Target, a HEPN domain-containing protein from a Candidatus Woesearchaeota archaeon (possibly a single domain of it): MNEAVNEYLMKAKQEMKRVDHIYWVSLKYTRTVDVIRNAIERMLNVLFFAVDCFLAYAMKQGKIENIPATPIQKAELAKRILSEADKSELADGIDFYLFLRKLLKAPFSREDEYRKTVRMIVDLEGKYVSVDLEELANYYAKVKAFLSAIEDIVKCEEVL

Starting binder, a 79-residue minibinder: GREEARAILREILLDHYRFLLKYDDNDPPSAVEDYLEPAGSAIKRYLSPEEAERFRSEGAGMSISEFKRYLKEYIERLQ

Backbone model:
Amino acid sequence: MNEAVNEYLMKAKQEMKRVDHIYWVSLKYTRTVDVIRNAIERMLNVLFFAVDCFLAYAMKQGKIENIPATPIQKAELAKRILSEADKSELADGIDFYLFLRKLLKAPFSREDEYRKTVRMIVDLEGKYVSVDLEELANYYAKVKAFLSAIEDIVKCEEVL
Amino acid sequence: GREEARAILREILLDHYRFLLKYDDNDPPSAVEDYLEPAGSAIKRYLSPEEAERFRSEGAGMSISEFKRYLKEYIERLQ
């Protein structure tokens, strides 16, 4: 296994343990927008390292010669490679990563804290997104699926 | 009463502890910070703000191994 590929996969999985703890335990006892945001922040870290893992693998496969410096450039390169390999669902996962980055930076408000109906209301350039527990569960599932798929690609040495 | 509050707190801290056990020395030590706020908030609710501040202060800067032992012993003292 390429040392860089393995290192990034390990870092993504370490962040996934933190996501799991926040999602399954912290949120159970503390239903606040701060906890929702902490979960999303950790989810972003999982996806960040998963992208680095994938790009290191793509370089090992000879698909790219250089990895760009910025997270946005890395994400766009990863999406292109995934699309060209007919992995459109994983390519859509890159759009989800970019969406979460925007979501966390945008102005937001808090509703129904300490209740099952807790939600973060995010102002994405005039369009409002509501992140409640159901929506956060959808994010969790997408992050977990993306990491699992990247792990499968690199461990099974899939040809890109 | 006091005994019921301690029992509830112990259950909450055990839930946190079960997930903490999944970490090892390869994980970033900063992961301990994920536990200080939520466990401290539970301690504040069921014991006192003073005890919660002590918990956060004592746990700050601990390694994962140190914090595992600290939290386990904290839970045992609630019995």

The site was mostly helical and lay largely between target Gln14 and Arg42. It combined basic side chains (Lys17, Arg18, Lys28) with rings and nonpolar groups (His21, Ile22, Val25, Tyr29). The binder faced it with helix 1, helix 2 and the loop between them. All structures here were modelled, and every effect on binding was computed from them rather than measured.

## Candidate 1

With p.Arg45Val, predicted affinity was essentially unchanged. Neither arginine nor valine at this helix 2 position touched the target consistently, so the charge appeared dispensable. The starting binder remained the incumbent, the best design so far.

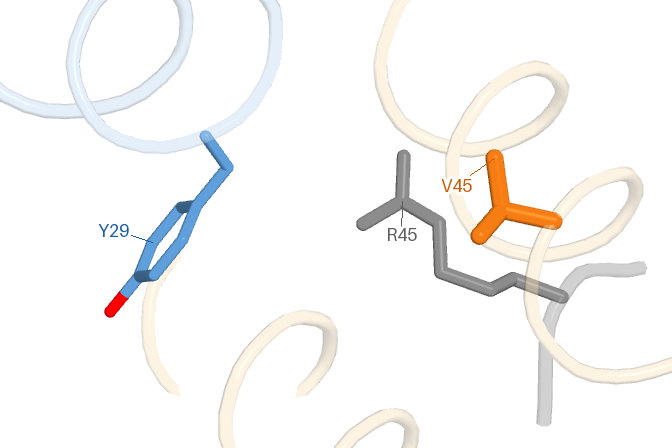
p.Arg45Val and target Tyr29, with the old side chain in gray, the new one in orange and target residues in blue. Throughout, dashed lines are the polar contacts of just the one model drawn; the discussion ignores those that don't recur across predictions.

## Candidate 2

Computed binding went down sharply with p.Asp34Lys, which was dropped. Binder Asp34, in helix 2, had formed a salt bridge with target Arg18. The mutant could not be placed reliably, plausibly because lysine turned that attraction into repulsion.

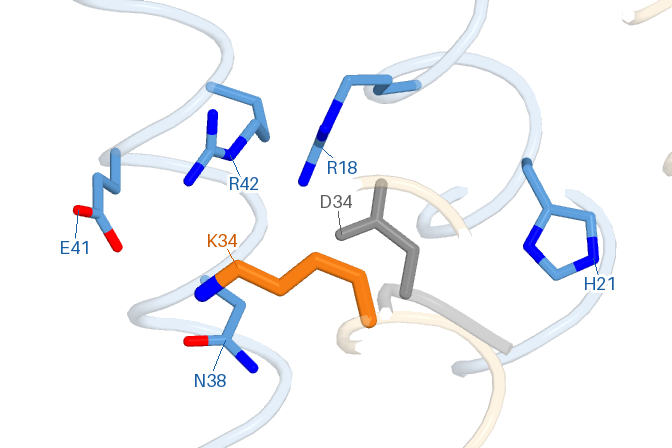
p.Asp34Lys with target Arg18, Asn38 and Arg42.

## Candidate 3

The loop mutation p.Tyr23Gln left predicted affinity about level and was not retained. Tyrosine had rested against target Arg18, whereas glutamine only grazed Lys17 and Arg18. Backbone hydrogen bonds to target Lys17 and Gln14 disappeared, perhaps offset by a new hydrogen bond from binder Ser30 to Arg18.

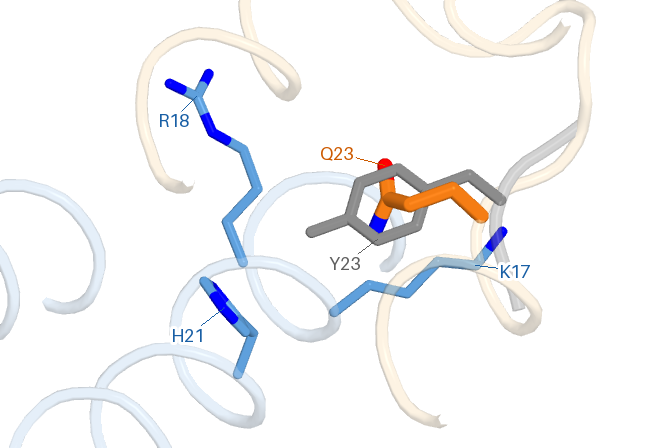
p.Tyr23Gln with target Lys17, Arg18 and His21.

## Candidate 4

p.Asp27Val was predicted to weaken binding severely and was discarded. The loop aspartate had paired with target Lys17, while uncharged valine found no lasting partner. The binder shifted and its Asn26 lost a backbone hydrogen bond to target Gln14, suggesting that the salt bridge had anchored the loop.

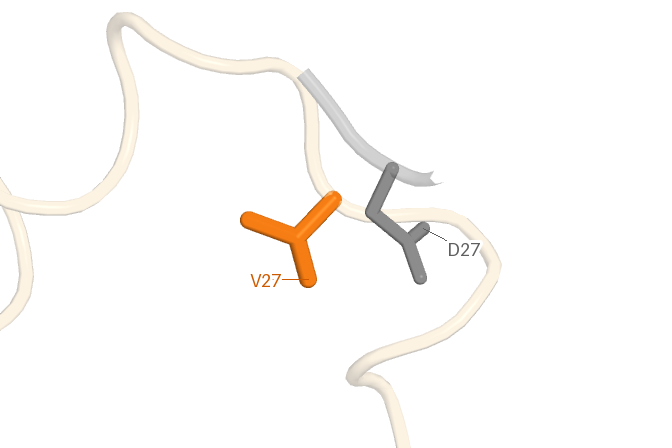
p.Asp27Val, with the old binder laid onto the new pose and no target residue near enough to draw.

## Candidate 5

Together, p.Ile12Met, p.Tyr23Trp and p.Asn26Leu made little difference to computed binding, and the incumbent stayed. Methionine in helix 1 met target Tyr29 as isoleucine had. The larger tryptophan spread across target Gln14, Lys17 and Arg18, but position 26 lost its backbone hydrogen bond to Gln14. Binder Asp34 gained a salt bridge with target Arg42, while binder Ala31 left Arg18. Gains and losses may have cancelled.

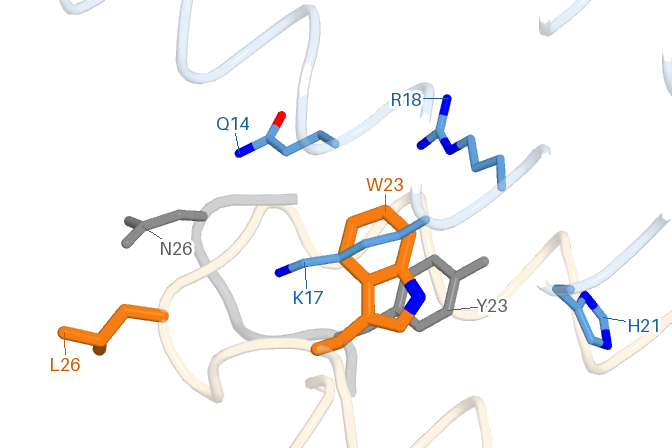
p.Tyr23Trp and p.Asn26Leu with target Gln14, Lys17 and Arg18.

## Candidate 6

Predicted affinity fell steeply with p.Asp27Lys, and no dependable pose emerged. A positive charge had replaced the partner of target Lys17. Together with the valine result, this implied a need for an acid here, and Asp27 was kept.

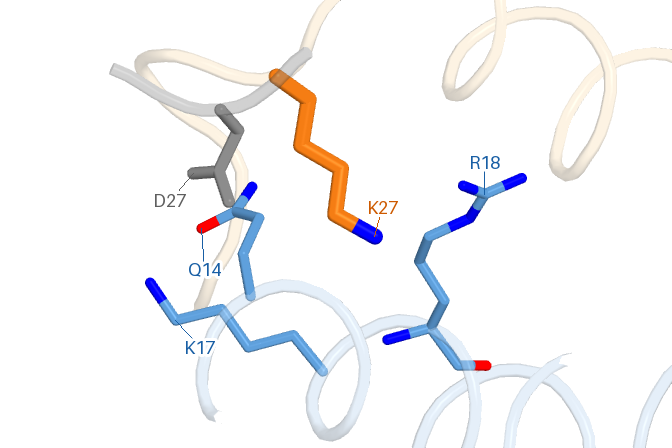
p.Asp27Lys with target Gln14, Lys17 and Arg18.

## Candidate 7

The combination of p.Tyr23Phe, p.Tyr35Phe and p.Glu37Leu was predicted to improve binding and became the incumbent. Phe23 lay against target Lys17 as well as Arg18, whose long side chains offer nonpolar surface to a ring. In helix 2, Phe35 kept tyrosine's contact with target His21. Leu37 brushed target Asp34, Val35 and Asn38, where glutamate had made no stable contact.

Binder Ser30 also gained hydrogen bonding to target Arg18, while binder Phe19 lost touch with target Trp24. Shedding hydroxyls, or removing an acid near target Asp34, may have helped, but no mutation could be credited individually.

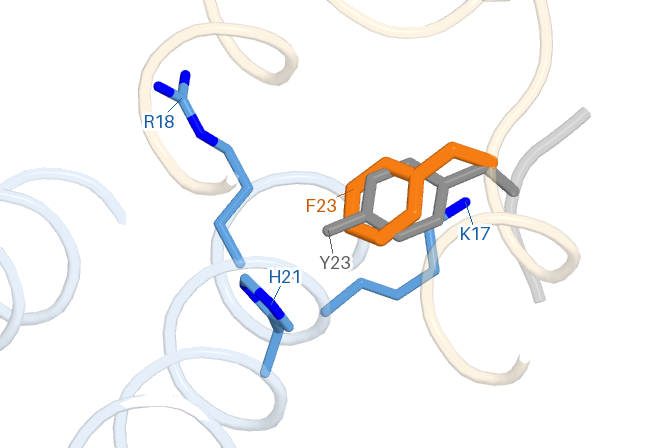
p.Tyr23Phe with target Lys17, Arg18 and His21.

## Candidate 8

With p.Phe19Tyr, p.Asp34Arg and p.Phe35Ala, predicted affinity was far lower, and the set was rejected. No trustworthy pose was obtained. Phe19, in helix 1, had covered target Asp20, His21 and Val25, and Phe35 had also met His21. Charge reversal opposite target Arg18 might have sufficed, as in candidate 2, so the effects of the added hydroxyl and the missing ring remained unresolved.

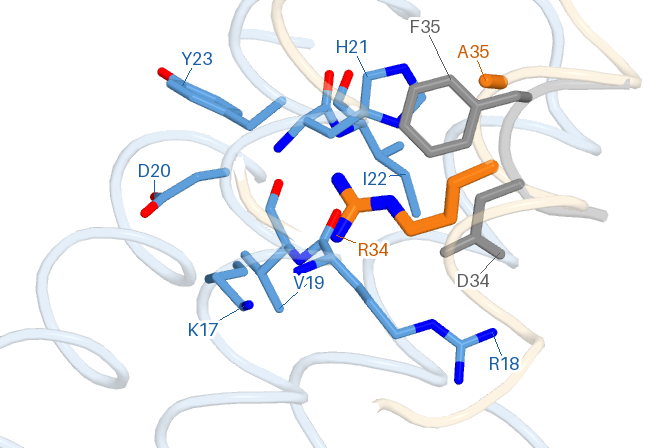
p.Asp34Arg and p.Phe35Ala, laid onto the earlier design's pose, with target Arg18, His21 and Ile22.

## Candidate 9

Computed binding went up with p.Pro38Ala, which joined the incumbent. Alanine preserved proline's contact with target Ser26 and added a backbone hydrogen bond to target Thr30. Binder Asp34 now reached target Ile22, and binder Leu37 sat more firmly against target Asp34 and Val35. Proline lacks a backbone NH and distorts helices, so its removal may have let helix 2 settle against the site.

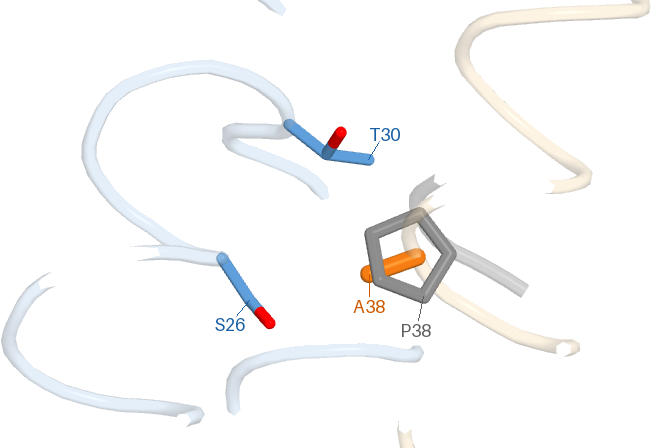
p.Pro38Ala with target Ser26 and Thr30.

## Candidate 10

p.Asp34Leu was predicted to impair binding greatly and was set aside. Aspartate had bridged to target Arg18, touched Ile22 and hydrogen-bonded to Asn38; leucine merely leaned on Arg18. Binder Ala31 and Leu37 lost contacts too, although binder Arg45 gained a hydrogen bond to the backbone of target Tyr29. Apparently, losing the carboxylate was costly even without reversing the charge.

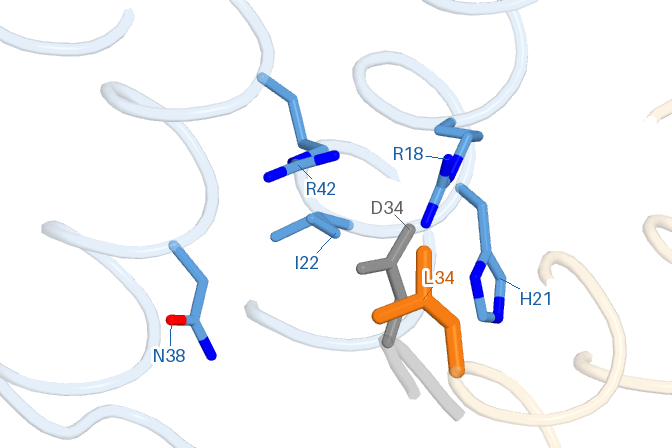
p.Asp34Leu with target Arg18, Ile22 and Asn38.

## Candidate 11

Introducing p.His16Ser, p.Ser30Ala and p.Phe35Lys made predicted affinity fall substantially, and none was kept. His16, in helix 1, had hydrogen-bonded to target His21 and touched Val25 and Ser26. Ser30 had hydrogen-bonded to target Arg18, and Phe35 had adjoined His21. The mutant had no reliable pose, and the loss of either ring, the missing hydroxyl or the added positive charge could have contributed.

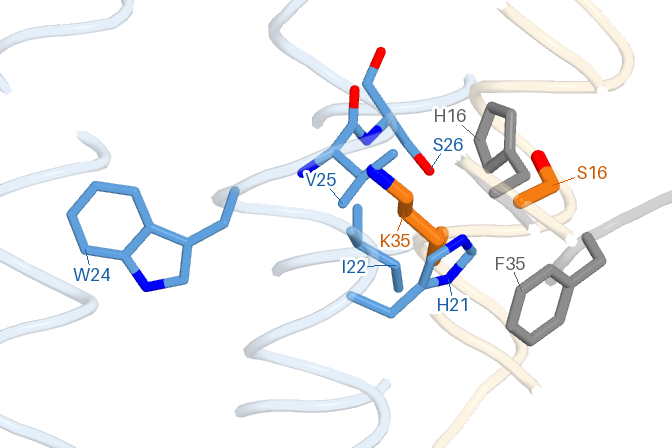
p.His16Ser and p.Phe35Lys, laid onto the earlier design's pose, with target His21, Val25 and Ser26.

## Candidate 12

p.Asp15Trp, p.His16Val and p.Arg45Trp were together predicted to weaken binding drastically, so the incumbent stood. Asp15, in helix 1, had formed a salt bridge with target Lys28 and a hydrogen bond with Tyr29. Tryptophan could not reproduce that charge pairing, nor valine the hydrogen bond from binder His16 to target His21. Arg45 had only skimmed the target, making the helix 1 changes likelier causes, though the pose was too uncertain to tell.

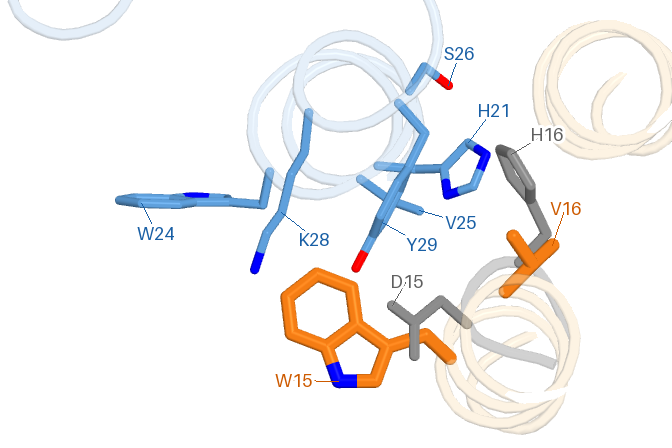
p.Asp15Trp and p.His16Val with target His21, Lys28 and Tyr29.

## Candidate 13

Predicted affinity held roughly steady with p.Ala38Gly, and alanine was retained. Glycine made only faint contact with target Ser26 and Thr30, without the backbone hydrogen bond. Binder Ser41 moved against Thr30, while binder Asp34 lost its hydrogen bond to target Asn38. The earlier gain thus seemed to owe more to removing proline than to any particular alanine contact.

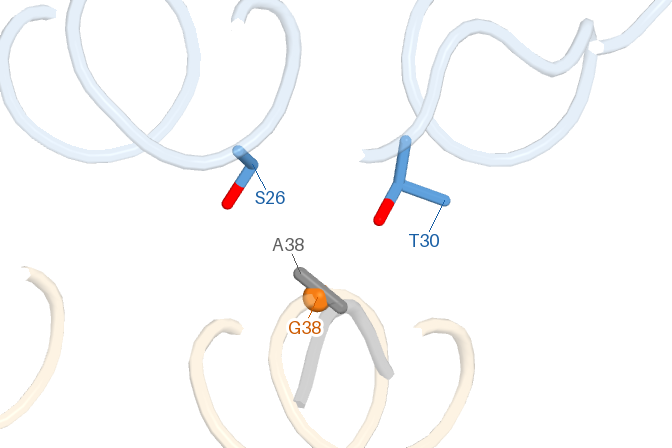
p.Ala38Gly with target Ser26 and Thr30.

## Candidate 14

Computed binding went down heavily with p.Ala31Met, p.Leu37Trp and p.Arg45Met, all in helix 2 and all discarded. Met31 still touched target Arg18 and Met45 met target Tyr114, but Trp37 lost leucine's contact with target Val35 and only grazed Asp34 and Asn38. Binder Ser30 lost its backbone hydrogen bond to Arg18, and binder Asp34 parted from target Ile22 and Asn38. Extra bulk at 31 or 37 may have disturbed the fit of the helix.

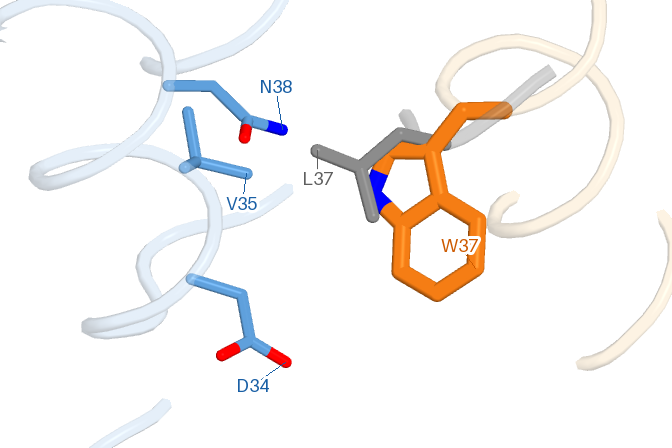
p.Leu37Trp with target Asp34, Val35 and Asn38.

## Candidate 15

p.Asn26Asp had no appreciable effect on predicted affinity and was not adopted. The loop's hydrogen bond to target Gln14 persisted, as might be expected of a backbone interaction.

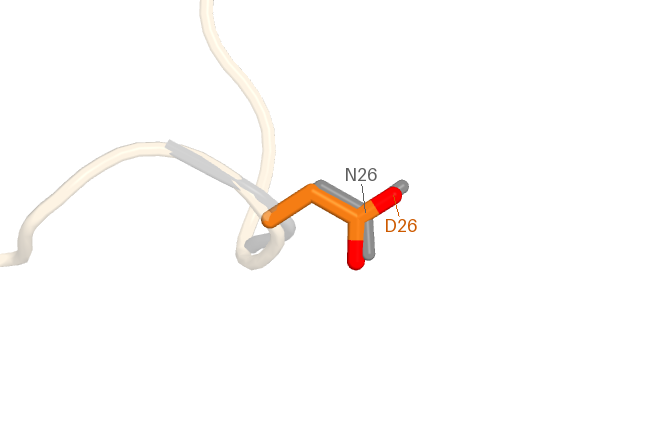
p.Asn26Asp, with no target residue near enough to draw.

## Candidate 16

After p.Arg45Leu, computed binding was much the same, and arginine stayed. Leucine rested on target Tyr114, where arginine had lightly brushed Tyr29 and Tyr114. As with valine earlier, the position behaved as a tolerant edge of the interface.

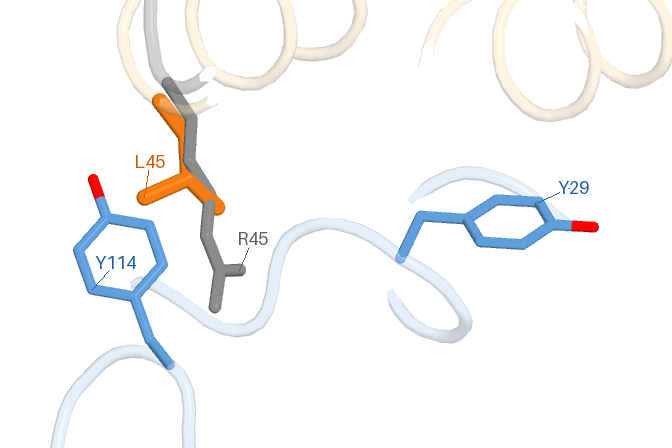
p.Arg45Leu with target Tyr29 and Tyr114.

## Candidate 17

Predicted affinity was much lower with p.Ile12Val, p.Phe23Ile and p.Asp34Glu, which were not carried forward. Val12 still met target Tyr29, and Glu34 kept the salt bridge to target Arg18 but not the hydrogen bond to Asn38. Ile23 touched target Lys17 but no longer Arg18. Backbone hydrogen bonds from binder Lys22, Asn26 and Ser30 vanished, suggesting that the longer acid or the branched loop residue had unsettled this region.

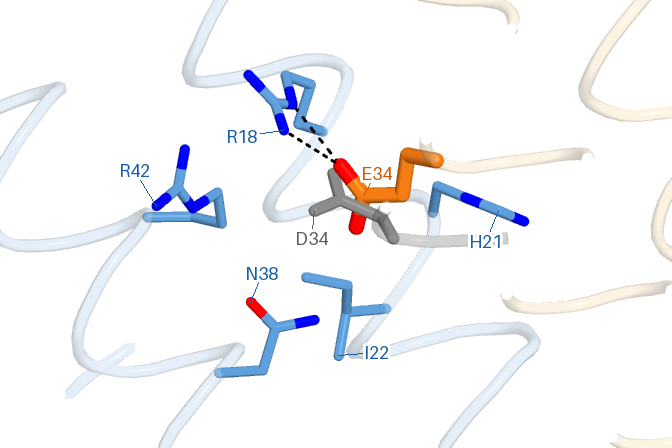
p.Asp34Glu with target Arg18, Ile22 and Asn38.

## Candidate 18

On its own, p.Ile12Val left computed binding about where it was, and the incumbent was unchanged. The shorter side chain still reached target Tyr29. This pointed to position 23, position 34 or both as the source of the preceding loss.

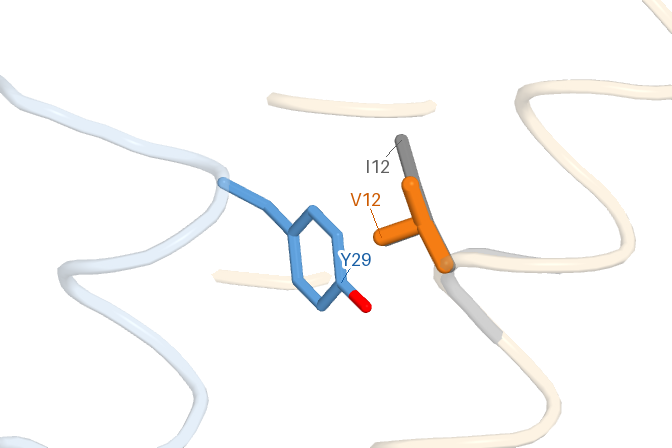
p.Ile12Val with target Tyr29.

## Final design and preferences of the site

The best design was candidate 9, carrying p.Tyr23Phe, p.Tyr35Phe, p.Glu37Leu and p.Pro38Ala. Its interface was modelled with confidence, and its predicted affinity was far higher than that of the starting binder.

Final binder: GREEARAILREILLDHYRFLLKFDDNDPPSAVEDFLLAAGSAIKRYLSPEEAERFRSEGAGMSISEFKRYLKEYIERLQ

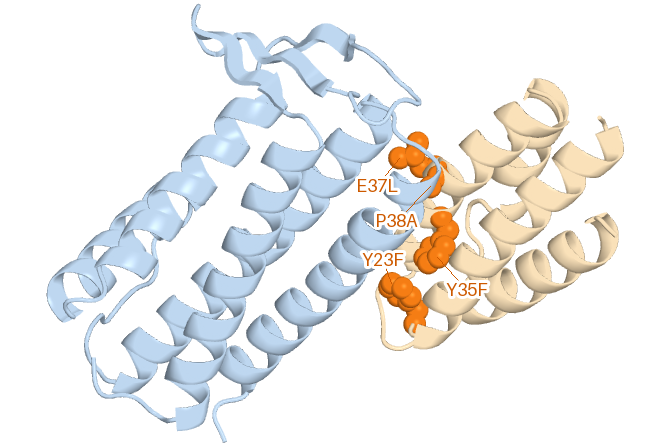
The final complex, with the target in pale blue, the binder in pale orange and side chains that differ from the start as orange spheres.

The predictions most clearly favored aspartates at binder positions 27 and 34, facing target Lys17 and Arg18. They also supported keeping Asp15 opposite target Lys28, His16, Phe19 and Phe35 around target His21, and small residues at 30 and 31 beside Arg18, although these were changed only in combinations. Phe23, Phe35 and Leu37 were favored as a group, and position 38 suited alanine or glycine. Positions 12, 26 and 45 tolerated modest substitutions.

The modelled site disfavored basic or hydrophobic replacements for Asp27 and Asp34, proline at 38 and, less certainly, added bulk at 31 or 37.